Student: What are the two sequences?

Tutor: The target is a putative gamma-glutamylcyclotransferase from Methanocella: MFNTIFVYGTLRDPDVLSRLLRRVPPMKPARVEGYRKYFDHDAGYPMAIKEKGSVIEGALMTGIGSRDLSTLDDYEGVRKGLYKRITVQVLPAGSKTPVEAFMYVKGSSGDL

The starting design is a 79-residue minibinder: PPIEARLEREGLVIYVDVRLPSGRLLRAAIYMGKIFIFEIDKEGEPLELAAKAPISEEASDEEIVREVLRLAREWLARQ

Backbone model:
């Protein structure tokens, strides 16, 4: 099974992807509505939070198998609660039809 | 046998697949002004990073293939 992930932060960087996955997966420009990107000073990384009316510009990354997904989860600190992986509707550039994809957003440990 | 190369575009990423005279395979990915070349097995799994280099985002398909082949030949010379 192959997964699709909306990326908007460091996972857009080909140096990061090549190091983590030993390849650069296919990517298409895309946006997600209802979320805002911000820099989380405690984590030192960009985060996404739900916010009506906001949009994040990014890319849909495809061809991600279960092993690669586990690698990305580890990189995003999902087990430590730094990010959480959710399912969202994403609009590919030039399309009126959303697609379902995973997305890493602010995790529970960032809530005090 | 001659080195063969095939370029393919997948959204934002350009791929160049290279078959070497020995039958070994390389896959280059070009994205955001950088080239990454990996040796791959026959199933397409990465074996090692062969090269990493900058490239103009304005480079033509022909210039991309030429640069990938140049990097591949340099890597072979180090083997």
């Amino acid at each position: 099974m192959f997964n699709t992930i909306f990326v908007y932060g460091t996972l857009r960087d080909p140096d990061v992807l090549s190091r983590l996955l030993r390849r650069v997966p296919p990517m298409k420009p895309a946006r997600v509505e209802g979320y805002r990107k911000y820099f989380d000073h405690d984590a030192g990384y960009p985060m996404a939070i739900k916010e009506k009316g906001s949009v994040i510009e990014g890319a849909l990354m495809t061809g991600i198998g279960s092993r690669d997904l586990s690698t990305l989860d580890d990189y995003e600190g999902v087990r430590k609660g730094l990010y959480k992986r959710i399912t969202v509707q994403v609009l590919p550039a030039g399309s009126k039809t959303p697609v379902e994809a995973f997305m890493y957003v602010k995790g529970s440990s960032g809530d005090l | 046998p001659p080195i063969e190369a095939r370029l393919e575009r997948e959204g934002l990423v350009i791929y160049v697949d290279v078959r070497l005279p020995s039958g070994r395979l390389l896959r280059a990915a070009i994205y955001m002004g950088k080239i990454f070349i990996f040796e791959i097995d026959k199933e397409g799994e990465p074996l090692e990073l062969a090269a990493k280099a900058p490239i103009s985002e304005e480079a033509s398909d022909e210039e991309i293939v030429r640069e990938v082949l140049r990097l591949a030949r340099e890597w072979l010379a180090r083997q």

Student: Where do they meet?

Tutor: The binder's strands and loops cover the target's helical Pro14, Asp15 and Ser18, its loop from Arg22 to Pro26, and the strand beginning at Met27. All structures here are computed, and so is every verdict on whether binding rises, falls or holds. Each step is compared with the reference, the best design so far.

Student: What does E10L/A29M do to the starting design?

Tutor: It brings a large predicted loss. The binder's Glu10 rests against target Pro26, and its Ala29 against target Val24. The variant has no reliable placement on the target. Methionine may crowd a space suited to alanine, but either replacement could be responsible.

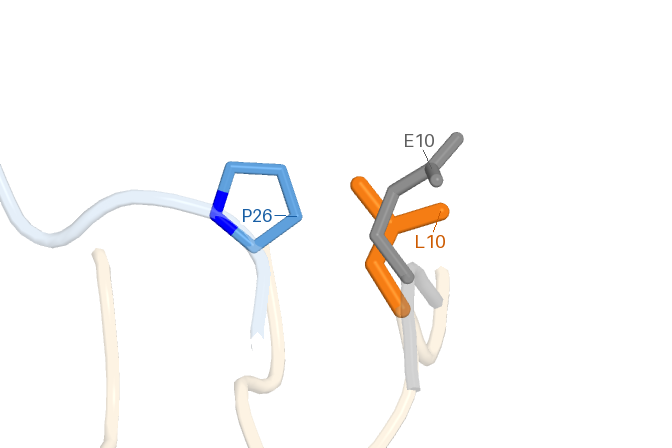
E10L beside target Pro26, with the old side chain gray, the new one orange and target residues blue. Dashes in these pictures mark polar contacts in a single prediction; the text follows the consensus of the predictions, so the two can differ.

Student: And L12E/F38W?

Tutor: Predicted binding is improved, and this becomes the reference. In a binder loop, Glu12 keeps leucine's backbone hydrogen bond to target Met27 and its contact with Pro29, but gives up packing with Met27 and Lys28. On the fourth strand, Phe38 touches target Ser18, Arg22 and Arg23, whereas Trp38 concentrates on Arg22. A broad ring suits arginine's flat, charged end, though the shrinking contacts don't explain the gain.

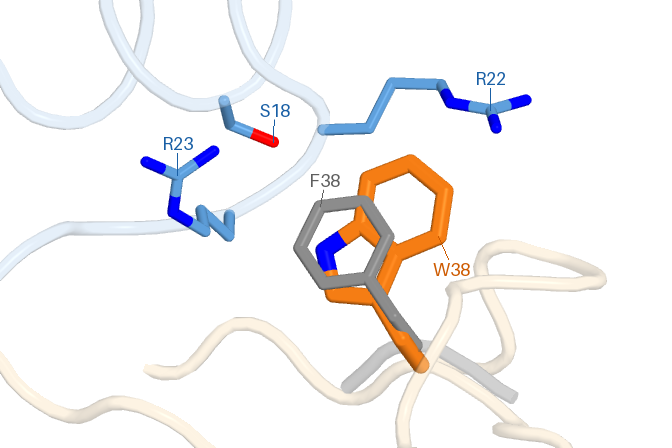
F38W with target Ser18, Arg22 and Arg23.

Student: What about Y15D/F36L?

Tutor: Predicted affinity falls sharply, and the binder shifts. Its Tyr15 hydrogen-bonds to the backbone of target Val24, while the much shorter aspartate makes no lasting contact. Phe36 covers target Pro14, Asp15 and Ser18, but leucine retains only Pro14. Both losses plausibly matter.

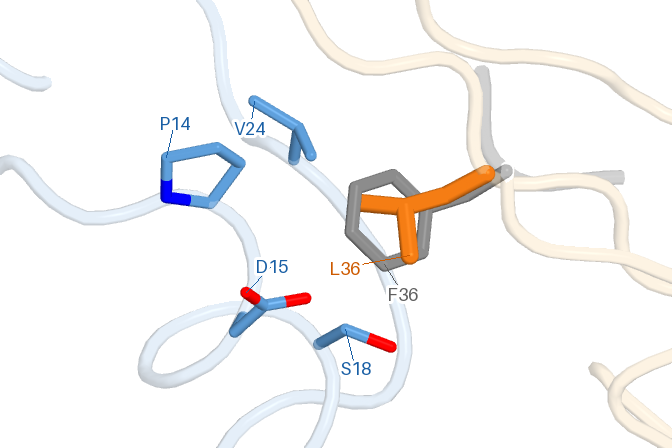
F36L with target Pro14, Asp15, Ser18 and Val24.

Student: How does E12L/P46L fare?

Tutor: It is computed to be strongly unfavorable, leaving the binding position uncertain. The binder's Glu12 sits at target Met27 and Pro29, and its loop residue Pro46 against target Arg22. Since the starting design accommodates Leu12, suspicion falls on replacing the proline, whose ring may hold that loop in shape.

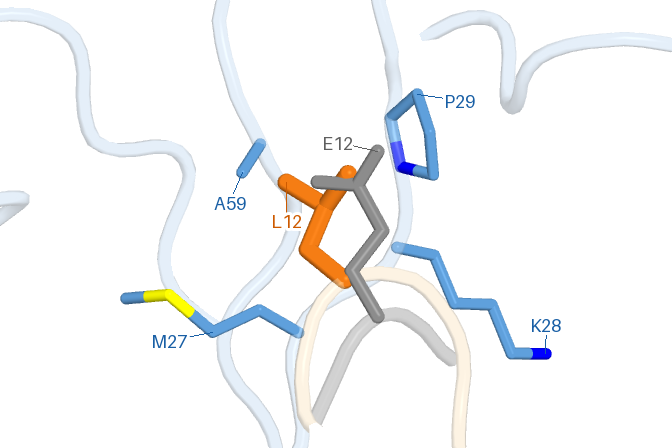
E12L with target Met27, Lys28, Pro29 and Ala59.

Student: What happens with A29Y/W38E?

Tutor: Predicted binding is greatly reduced, and no dependable complex emerges. Tyrosine adds bulk where the binder's Ala29 meets target Val24. Glutamate could in principle pair with target Arg22, but it sacrifices the broad surface of Trp38.

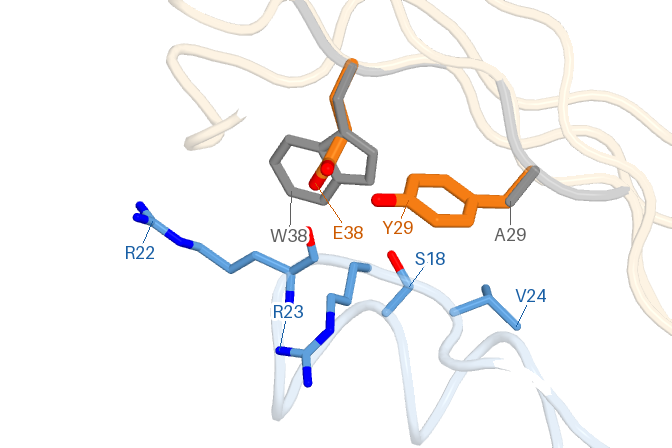
W38E and A29Y, overlaid on the reference pose, with target Ser18, Arg22, Arg23 and Val24.

Student: What does E10G/G11A do?

Tutor: It is predicted to diminish binding. Gly10 loses the contact with target Pro26, as does the binder's Val13. Ala11 meets target Lys28, where glycine only grazes Met27. The binder's Glu12 also gains a salt bridge to target Arg12 and contacts with Met27 and Lys28, yet these apparently fail to compensate.

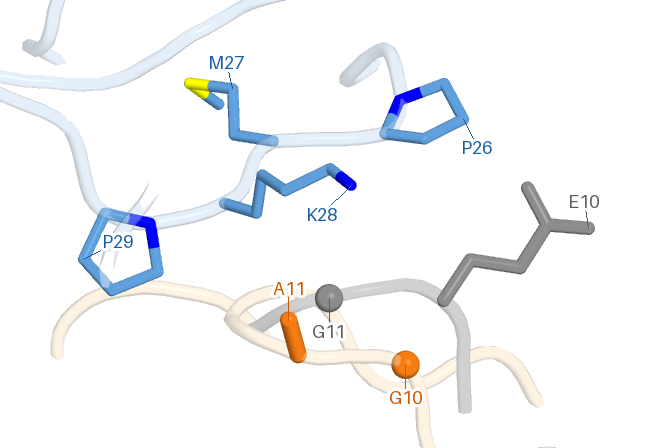
G11A and E10G with target Pro26, Met27, Lys28 and Pro29.

Student: And E10D/L49F?

Tutor: That gives a predicted gain, and both replacements enter the reference. On the first strand, Asp10 preserves the contact with target Pro26 using a shorter acidic side chain. Position 49, on the fifth strand, has no persistent target contact as either leucine or phenylalanine. The contacts leave this gain unexplained.

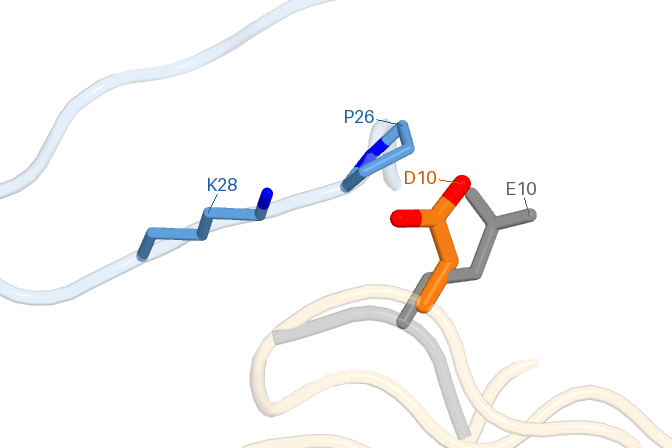
E10D with target Pro26 and Lys28.

Student: What about G11A/E12A?

Tutor: Predicted affinity falls. Ala11 again reaches target Lys28. Ala12 keeps the backbone hydrogen bond to target Met27, which needs no particular side chain, but loses Pro29. Both variants with Ala11 fare worse, so this loop may prefer glycine's flexibility, although neither isolates that replacement.

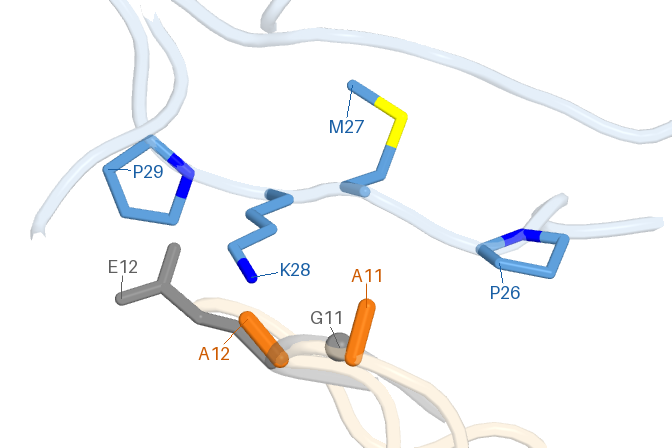
E12A and G11A with target Pro26, Met27, Lys28 and Pro29.

Student: How does M32I/E45M turn out?

Tutor: The predicted loss is large, and the binder cannot be placed with confidence. In the reference's loops, Met32 touches target Pro14 and Glu45 forms a salt bridge with target Arg67. Methionine cannot supply that charge, but this pair alone doesn't show which replacement does the damage.

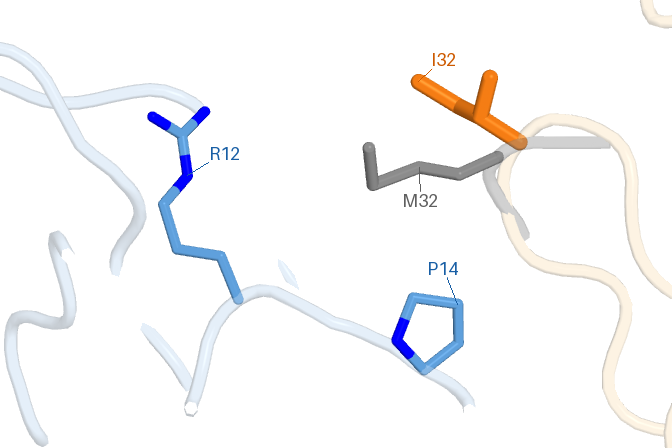
M32I, overlaid on the reference pose, with target Arg12 and Pro14.

Student: And F36Y/W38F?

Tutor: Predicted binding is reduced. Tyr36 keeps phenylalanine's contacts, adds target Val24, and hydrogen-bonds to target Asp15 and its backbone. In the current reference, Trp38 touches target Ser18, Arg22 and Arg23 and hydrogen-bonds to the Arg22 backbone. Phe38, lacking the ring NH, loses that bond, along with the Arg23 contact. This may outweigh the new bonds, or the tyrosine may itself be costly.

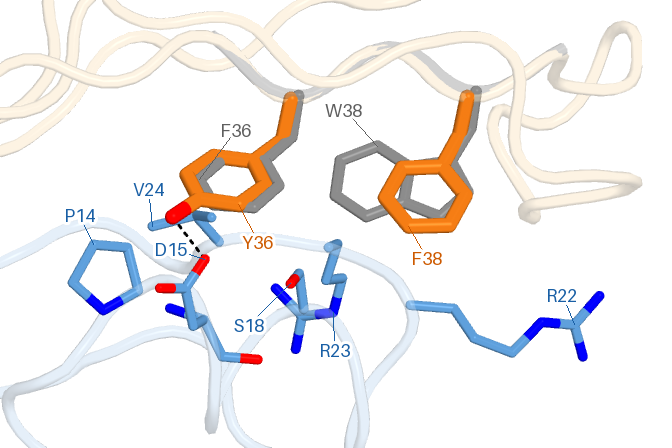
F36Y and W38F with target Pro14, Asp15, Ser18, Arg22, Arg23 and Val24.

Student: What about Y31F/F36Y?

Tutor: This is computed to be strongly unfavorable. Tyr36 makes the same new bonds, and Phe31, on the third strand, retains tyrosine's contacts with target Pro14, Val24 and Met27. The binder's Glu12 gains a salt bridge to target Arg12, but its Val13 loses target Met27 and its Pro46 loses a backbone hydrogen bond to target Arg22. Small hydroxyl changes may thus disturb the wider fit, and extra hydrogen bonds guarantee nothing.

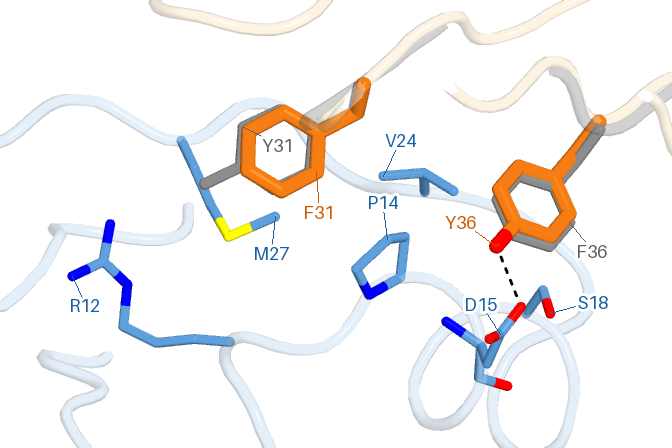
F36Y and Y31F with target Arg12, Pro14, Asp15, Ser18, Val24 and Met27.

Student: What comes of W38F/P46I?

Tutor: Predicted affinity falls steeply. Both new residues still touch target Arg22, but the hydrogen bonds that the binder's Trp38 and Pro46 make to it vanish, as does the contact between position 38 and target Ser18. Hydrophobic contact alone seems insufficient at this arginine.

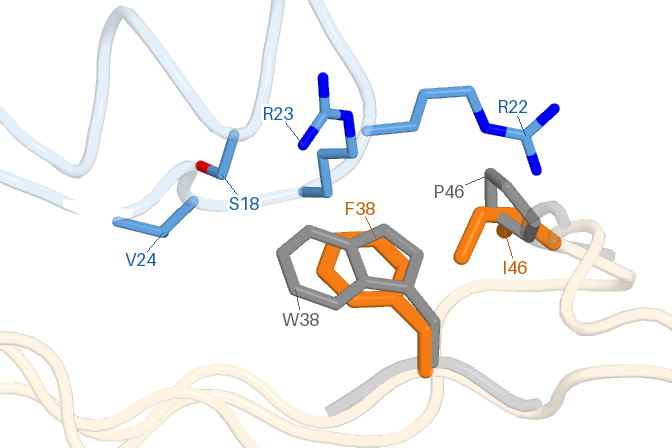
W38F and P46I with target Ser18, Arg22, Arg23 and Val24.

Student: And Y15E/E48D?

Tutor: It is predicted to diminish binding greatly, with no trustworthy arrangement of the two chains. The binder's Glu48 has no stable target contact, making Tyr15 the likelier cause. Its hydroxyl can donate a hydrogen bond to the backbone of target Val24, which a charged glutamate or aspartate side chain cannot.

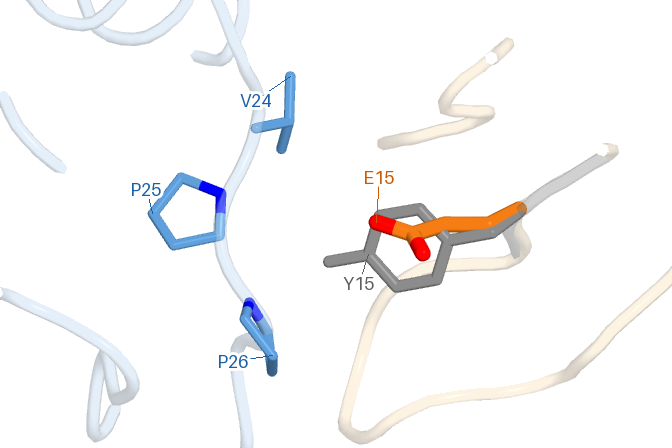
Y15E, overlaid on the reference pose, with target Val24, Pro25 and Pro26.

Student: What does F36N/P46E do?

Tutor: It produces a large predicted loss and leaves the docking unresolved. Asparagine puts a small polar group where the binder's Phe36 covers target Pro14, Asp15 and Ser18. Glutamate offers target Arg22 an opposite charge, but removes the proline that probably shapes the loop beside it.

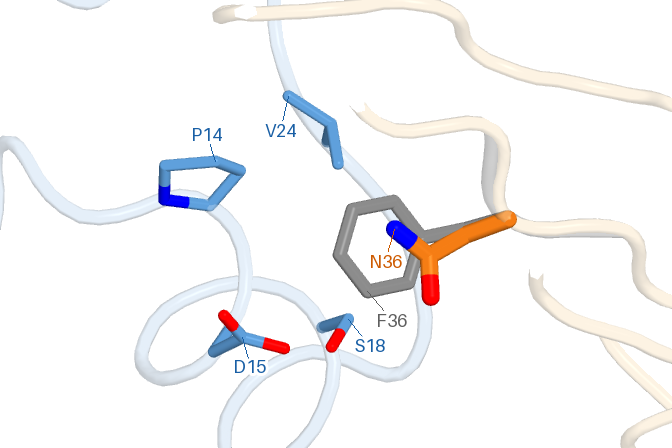
F36N, overlaid on the reference pose, with target Pro14, Asp15, Ser18 and Val24.

Student: What about E12V/E48L?

Tutor: Predicted binding is much reduced. Val12 keeps the backbone bond to target Met27 and the Pro29 contact, and even adds packing with Met27. Position 48 stays clear of the target, but nearby Pro46 loses its backbone hydrogen bond to target Arg22. An indirect effect on that binder loop is possible, though the contacts hardly explain so large a drop.

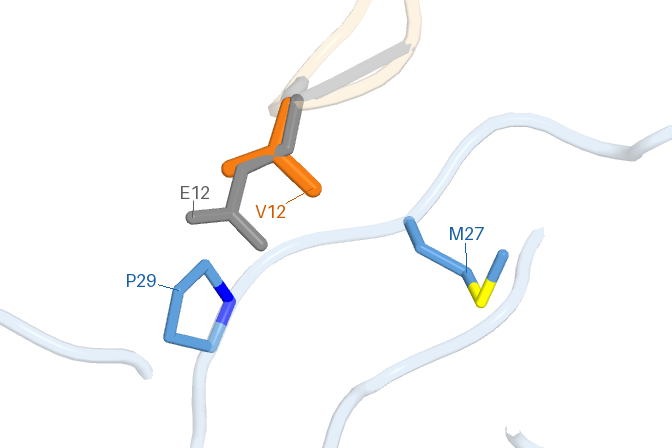
E12V with target Met27 and Pro29.

Student: And A29F/Y31P?

Tutor: The pair is computed to be highly unfavorable, with no credible bound geometry. Phenylalanine again enlarges the binder's position 29 against target Val24. Proline removes the Tyr31 ring from target Pro14, Val24 and Met27, and its lack of a backbone NH may disrupt the binder's sheet.

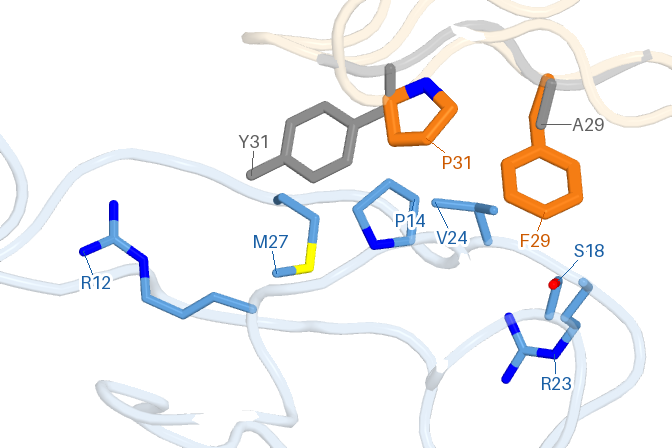
Y31P and A29F, overlaid on the reference pose, with target Arg12, Pro14, Ser18, Arg23, Val24 and Met27.

Student: How does M32I/F36I fare?

Tutor: It is predicted to boost binding and becomes the reference. Ile32 keeps the contact with target Pro14. Ile36, branched and well suited to a strand, keeps target Pro14 and Ser18 while trading Asp15 for hydrophobic Val24. The binder's Lys34 gains a salt bridge to target Asp13 and contact with Pro14, and its Trp38 hydrogen-bonds to target Ser18 instead of the Arg22 backbone.

The bridge from binder Glu45 to target Arg67 disappears, so it seems dispensable here. The earlier loss with M32I/E45M may therefore reflect Met45 itself, or Ile32 fitting poorly alongside Phe36.

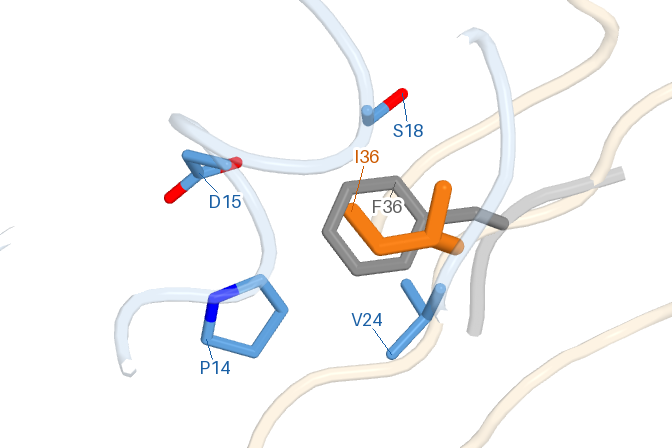
F36I with target Pro14, Asp15, Ser18 and Val24.

Student: And Y31S/I36W?

Tutor: Predicted affinity falls sharply, and the binder finds no well-defined seat. Its Tyr31 and Ile36 both touch target Pro14 and Val24. Serine probably leaves a gap there, while tryptophan may be too bulky or wrongly shaped to fill it.

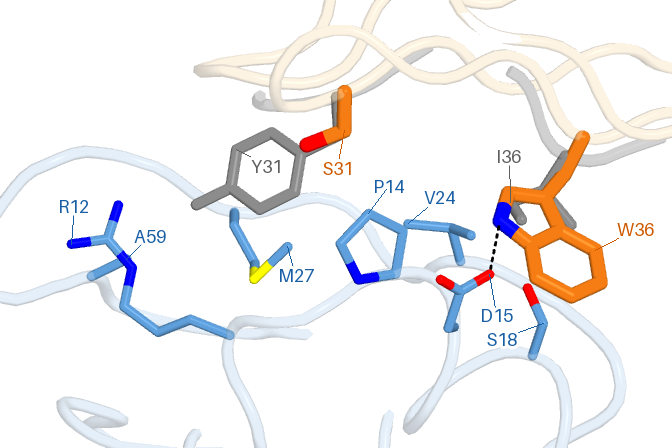
I36W and Y31S with target Arg12, Pro14, Asp15, Ser18, Val24, Met27 and Ala59.

Student: Which design is best overall?

Tutor: The one carrying E10D/L12E/M32I/F36I/F38W/L49F. Its predicted binding is far better than the starting design's, and its interface is modelled with confidence.

Its sequence is: PPIEARLERDGEVIYVDVRLPSGRLLRAAIYIGKIIIWEIDKEGEPLEFAAKAPISEEASDEEIVREVLRLAREWLARQ

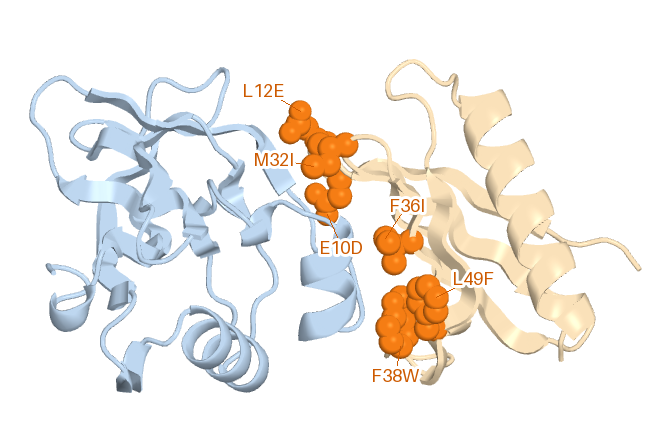
The final complex, with the target pale blue, the binder pale orange and side chains that differ from the start as orange spheres.

Student: So what does this target want from a binder?

Tutor: The predictions favor closely fitted cover over target Pro14, Val24 and Met27, supplied by the binder's Val13, small Ala29, aromatic Tyr31, and branched Ile32 and Ile36. They favor hydrogen bonds along the target's backbone, from Tyr15 to target Val24 and Pro25, and from the Glu12 backbone to target Met27.

At target Arg22, they favor the binder's broad Trp38, which also bonds to target Ser18, and a Pro46 loop that forms backbone hydrogen bonds through Pro46 and Leu47. Around the edge, binder Asp10 meets target Pro26, positively charged Lys34 pairs with target Asp13 and Asp15, and Lys52 also pairs with that Asp15.

They disfavor bulk at binder position 29, alanine at 11, acids at 15, and replacing Tyr31, Trp38 or Pro46. At 36, isoleucine is favored, while variants with leucine, asparagine, tyrosine or tryptophan fare poorly. Because all replacements come in pairs, these preferences remain inferences about individual positions.